# A nanobody against a Bacteroidota polysaccharide deacetylase

The starting design was a 124-residue nanobody that sat across the C-terminal helix and neighboring strands of its target, a polysaccharide deacetylase from Bacteroidota. The structures and binding effects described here, however plausible, are computed predictions, not measurements.

Target sequence: MERNILLTFDLEEFDLPLEFGCPISEEDQIKVTDNGLQRLSGLLLKYNIPATFFTTAFYANKNKKLIISLSENHEIASHSKSHSGFTETDLSGSKSELEKITGKEVYGFRMPRFRKIDKSIIKAAGYRYDSSINPTFIPGRYNNLFSRRKLYHDSKSRLIEIPLSVSPVIRFPLFWLSFKNIPLPLYIYMCKMAIRKDSYLHLYFHPWEFADLDHFKIPYYIKNPSGNAFSERFEILIAELRKTGEFSTISGFLGITVSP

Starting nanobody: QVQLQESGGGLVQTGGSLRLSCKASGRTFILLAIAWSRQAPGKQREFVASIDLSDGTTYYSGSVKGRFTVSRDNAKETVYLQMNDLKPEDSAVYYCAAVVTADDLTDLSEYQYWGRGTQVTVSS

Folding the sequences together gives this model.
């Protein structure tokens, strides 16, 4: 039985300090993500790991050459137009902008901050899959504890929904904050339980986590570790996970690029 | 990613019945739908029936509607085609096909994975 690991990254301008009342210019938002992405892409290249980057059109338009290069070995998917603010026309607009930049079809969507939207609207914009659900309870953010945990086709729209992975049974979140803040052996153990149960593992992180964040006035549980320390922690994770399965992009995993 | 194996074909008299099976293996949980098609010698492949695996909705070509029934057994990862009141014009190689994403489940051009086929021969 083939097992797959879907590493995904929300490639976005670093606007997080604004949520904590700390100003950051658009230029610096881009630079932080640029710095993190350089470290991340180098690590993925070192281990020959294909991944999926849910990319804002705003970031991509500021870094067209970088996005074109990234698209050679990785899937570029949409993270809407910008990380802040959303209108329905951003679905088709961001898809079109990213396709223009890369010359490749964009298949997938992930909603910034996991805001809810009717899946029919995502499908109507031309997307083949959505990854906007973390199927667990996150206090103060969302409660999806009773949502479907594994990949499914929405019965109304037929859009493929690929929720983020959570541990079996108790649905402990395996997202970027838990990776930073729980003992790494426990995190890895839960990841291995999920891949055994589900035959695949779907994780998400941010390129800006690979940048040095120490000087920003944001909570410690968000910024620690960052930069090189985060890269070292992440490298341990991928070394252990590659023992359990093969890394792939979401579109490759779904086989949606296979010609009829 | 997905492999399909048909079985159940054979020789049957006009008015008879056959049940075809399509067993799916591999990464089957990604599939939206499975369809049956058929191809007679010298003719183009034609749509017979399909089933939406997400909600169980079925579709049939006009030539088989009322005579053929498509169904599924999720536990065995198998889709069936029950063919009743068979006619000589139903003679063909029957293929099952599967798709991950599609807009029209009756459009065979959208189907990605194909089986090797099973021969159905209806004698006069």

Numbering runs sequentially along each chain, not by an antibody scheme, and residues belong to the binder unless marked as the target's.

In CDR1, R27 reached the target's N-terminus, while F29 and I30 lay against the C-terminal helix. L32, D52, Y59, D103 and L105 gathered around target R158, and the backbones of I30 and V100 hydrogen-bonded to target H153. Each variant was made from, and compared with, the best design up to that point, its parent sequence.

## The C-terminal helix and the surroundings of target R158

I30→K changed a CDR1 residue that rested on target L254 and made a backbone hydrogen bond to target H153. In the model, binding moved downward relative to the parent sequence, and the mutation was dropped. The lysine kept both contacts, touched target L151 and hydrogen-bonded to the backbone of target F253 and L254, but R27 lost its own bond to target F253. The lysine may have competed with the arginine, or paid too much to shed its water.

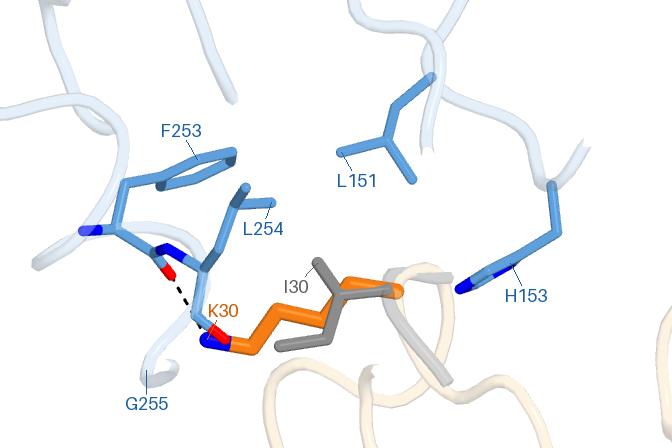
I30→K, with the old side chain in gray, the new one in orange and target L151, H153, F253, L254 and G255 in blue. Throughout, dashed lines are the polar contacts of just the one model drawn; only those that persist from model to model count as bonds in the text.

T101→D + L105→F altered two CDR3 residues, which lay against target R128 and R158, respectively. Checked in silico, the pair looked like a downgrade and was not kept. The variant could not be placed reliably, so neither mutation could be singled out.

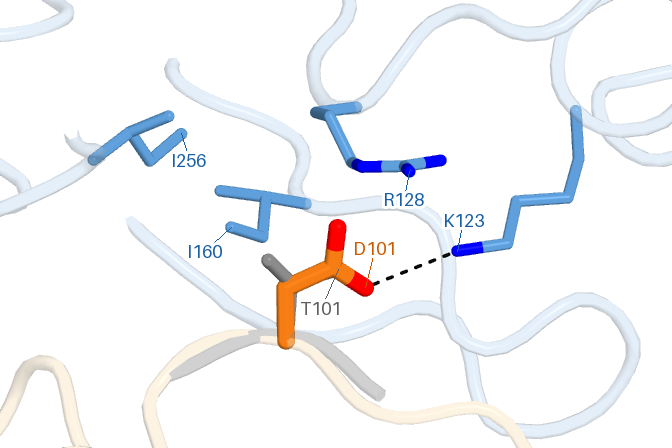
T101→D beside target K123, R128, I160 and I256.

In R27→W + L32→V + L105→S, the outgoing arginine had a salt bridge to target E2 and hydrogen bonds to target N4 and the backbone of target F253, against which it also leaned. Both leucines touched target R158, and L32 also met target H153. For predicted binding, the combination was strongly detrimental, and the parent sequence stayed. No dependable pose emerged. Losing a polar network while shrinking two packing side chains offered several possible causes.

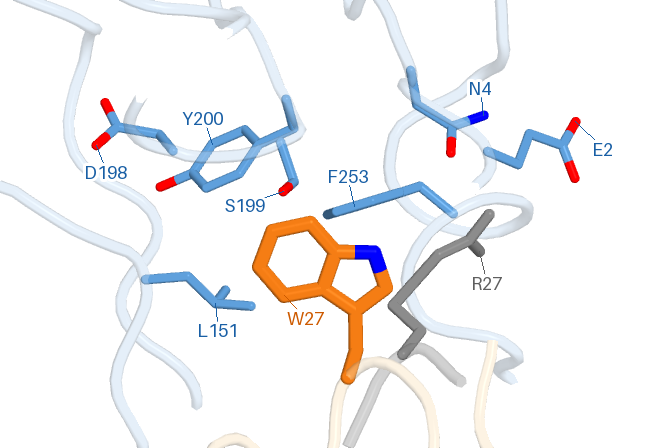
R27→W among target E2, N4, S199, Y200 and F253.

R27→V replaced that same arginine alone. Incorporating it was predicted to reduce affinity sharply, and it was discarded. The binding mode became uncertain, probably because a short, nonpolar valine could neither reach nor bond to target E2 and N4.

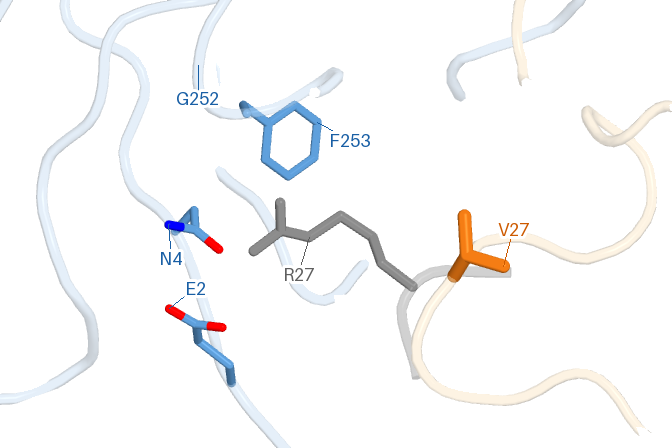
R27→V laid onto the parent's pose, with target E2, N4, G252 and F253.

L105→I exchanged the leucine on target R158 for its isomer. The variant's computed affinity about matched that of the parent sequence, so leucine remained. Isoleucine met the same arginine, suggesting that either branching pattern could supply this nonpolar contact.

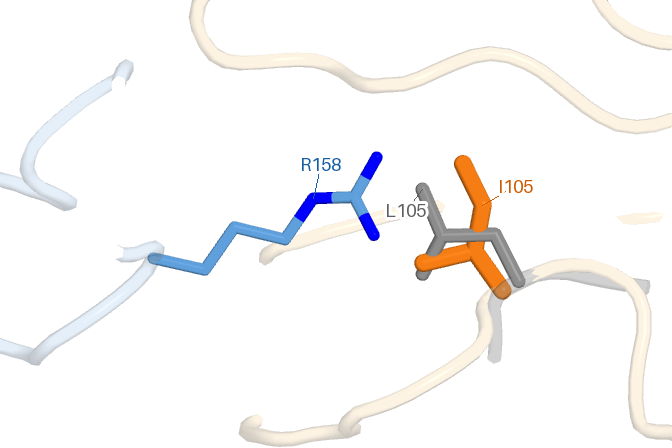
L105→I next to target R158.

## Target H153 and the C-terminal tail

L31→M changed a CDR1 residue that only grazed target H153. Modelled binding moved neither clearly up nor down, and the parent sequence was retained. Methionine made the same glancing contact, so the swap presumably changed little at the interface.

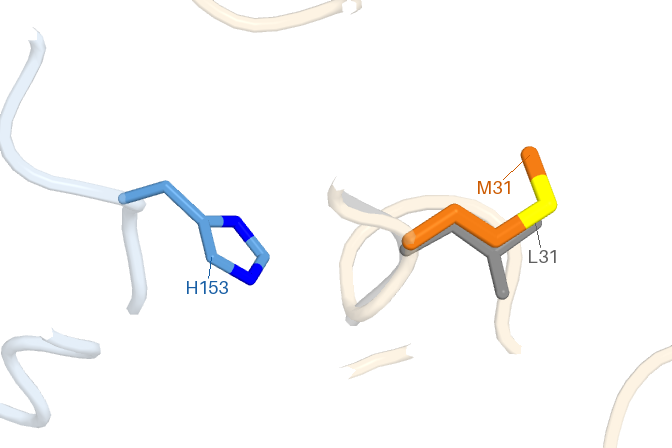
L31→M near target H153.

E110→D + Y111→R involved two CDR3 residues that just brushed target P260, at the end of the chain. In silico, this looked like a major downgrade, and it was set aside. There was no trustworthy pose, and such faint original contacts did not explain the loss. These residues may help shape CDR3.

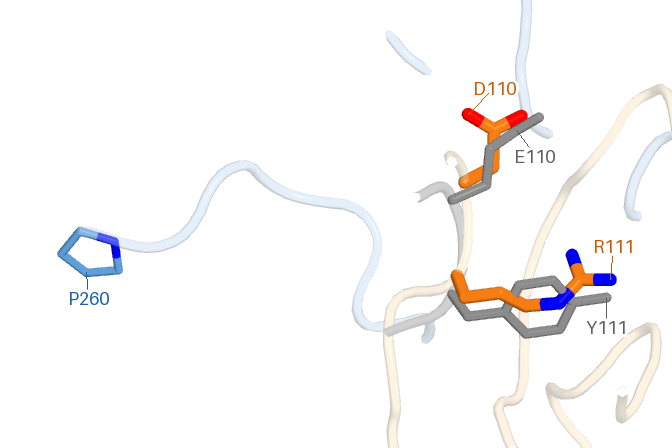
E110→D + Y111→R near target P260.

V100→N replaced the CDR3 valine that nestled against target I256 and bonded through its backbone to target H153. As far as predicted binding went, it was highly detrimental, and valine stayed. The variant found no convincing placement. Asparagine could offer the same backbone bond, so the likelier problem was a polar amide in a nonpolar spot, or a change in loop conformation.

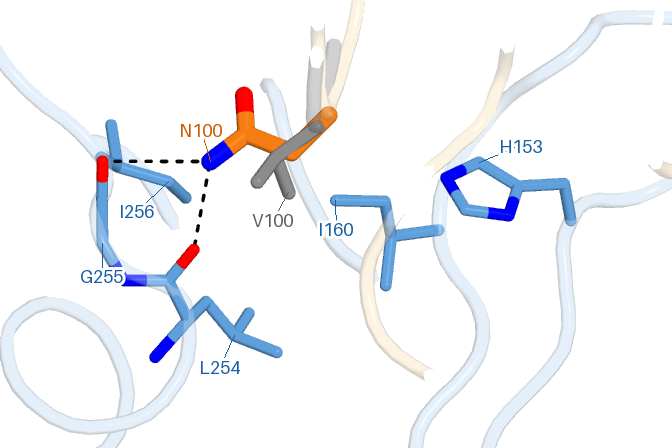
V100→N among target H153, I160, L254 and I256.

L32→F + S109→E changed the leucine lying against target H153 and R158, along with a CDR3 serine that skimmed target P260. Incorporating both cut computed affinity steeply, and neither was kept. The complex could not be modelled with confidence. A phenyl ring might have crowded target R158, though the added charge could also have contributed.

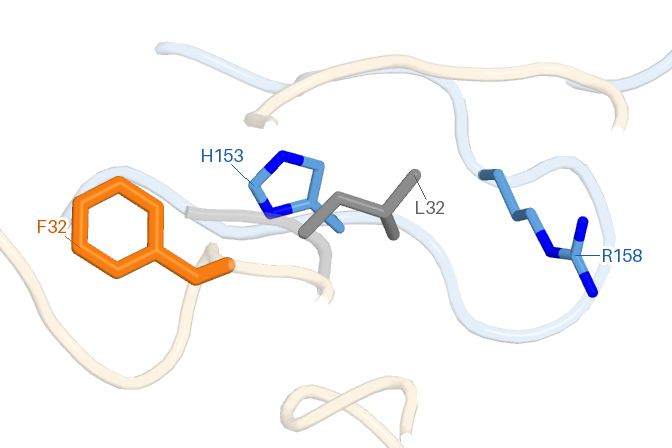
L32→F laid onto the parent's pose, with target H153 and R158.

## The target's aromatic and basic patches

F29→D put a small acid in place of the CDR1 ring that contacted target Y200 and F253. According to the model, binding moved upward, and this variant became the parent sequence. The aspartate scarcely reached target L151. Elsewhere, Q112 gained a hydrogen bond to the backbone of target V258, R27 lost its links to target E2 and N4, and D103 lost its backbone bond to target R158. These contacts did not account for the gain. Perhaps the loop sat more comfortably without the ring.

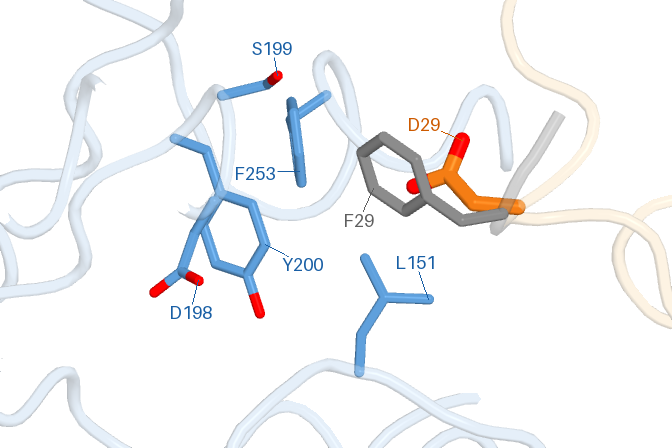
F29→D with target L151, D198, S199, Y200 and F253.

L53→F + D55→S + T101→D spanned CDR2 and CDR3. L53 had no consistent partner, D55 hardly met target S155, and T101 now lay against target R128 and I256. Tested computationally, the trio looked like an upgrade, and all three were carried forward.

F53 and S55 were no more engaged than their predecessors, whereas D101 formed salt bridges with target K123 and R128. D103 gave up its own bridge to target K123 and regained its backbone bond to target R158, while I30 lost its bond to target H153. An acid between two basic groups was the most plausible source of the gain, but it was never tested alone. Its earlier poor showing could have reflected the accompanying L105→F or the different parent.

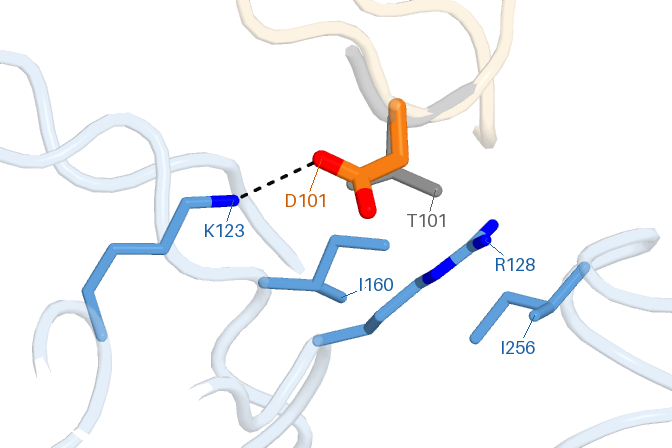
T101→D with target K123, R128, I160 and I256.

## The loops over target H153, R158 and L254

I30→L + S54→Y + V100→T touched all three CDRs. I30 sat on target L151 and L254, while S54 abutted target H153 and V100 bonded to that histidine through its backbone. The variant's predicted affinity fell far below that of the parent sequence, which was kept. With no reliable pose, the cause stayed open: tyrosine may have been too bulky, threonine too polar or leucine a poor fit.

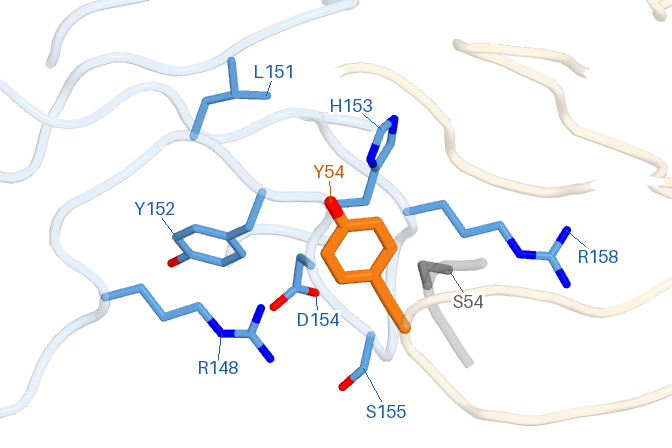
S54→Y near target L151, Y152, H153, D154 and S155.

L31→Q + Y111→V changed residues in only marginal contact with target H153 and P260, respectively. Modelled binding moved a long way down, and the pair was dropped. The docking was again uncertain, and the old contacts offered no explanation. Both variants that removed Y111 fared badly, hinting at a structural role, although each carried a second mutation.

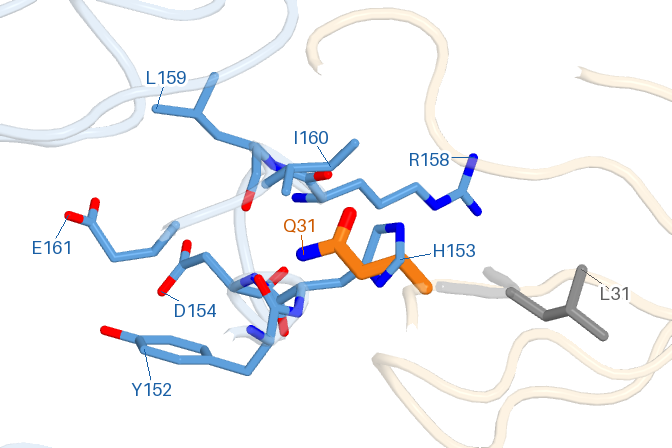
L31→Q laid onto the parent's pose, with target Y152, H153, D154, R158 and I160.

I30→V + D103→R trimmed the side chain on target L151 and L254 and reversed the charge of a residue whose backbone bonded to target R158. In silico, the pair looked like an upgrade, and it became the parent sequence. V30 still touched target L254, and R103 kept the backbone bond. R27 exchanged its bond to the backbone of target F253 for bonds to target N4 and the backbones of target E2 and S199. Valine may have let CDR1 settle differently, and the acid at 103 was probably dispensable once D101 had taken over target K123. Neither mutation's share was isolated.

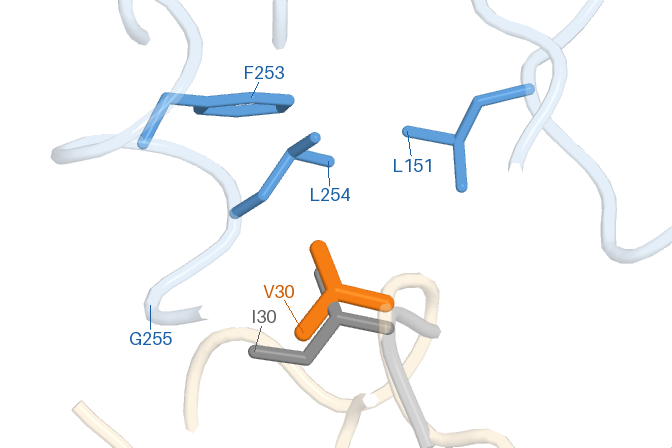
I30→V beside target L151, F253, L254 and G255.

## The interface as a whole

The best design carried F29→D + I30→V + L53→F + D55→S + T101→D + D103→R. It was predicted to bind far better than the start, with a confidently modelled interface.

Final nanobody: QVQLQESGGGLVQTGGSLRLSCKASGRTDVLLAIAWSRQAPGKQREFVASIDFSSGTTYYSGSVKGRFTVSRDNAKETVYLQMNDLKPEDSAVYYCAAVVDARDLTDLSEYQYWGRGTQVTVSS

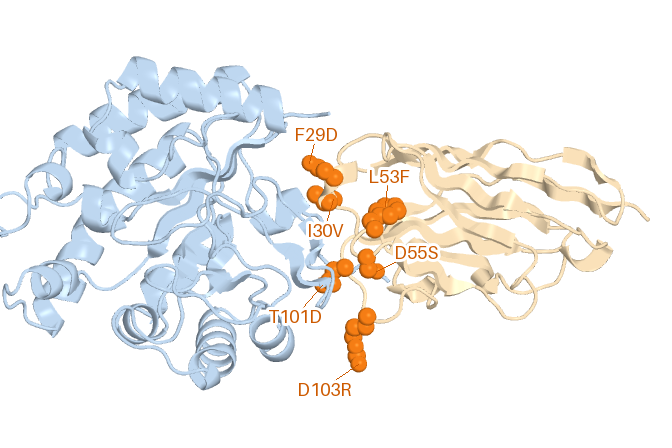
The final complex, with the target in pale blue, the binder in pale orange and side chains that differ from the start as orange spheres.

The predictions favored a long, hydrogen-bonding arginine at binder position 27 near the target's N-terminus, compact nonpolar residues at 30 and 100 against target L254, and probably an acid at 101 between target K123 and R128. Target R158 remained held by L32, D52, Y59, the backbone of 103 and an aliphatic residue at 105. Q1 and Q112, never varied, bonded to the backbone of target G252 and G255. Position 29 did better with aspartate than phenylalanine, despite the ring's apparent fit.

The predictions disfavored valine at 27, lysine at 30 and asparagine at 100. More tentatively, since the evidence came from combined mutations, they argued against large rings at 32, 54 and 105, and against replacing Y111.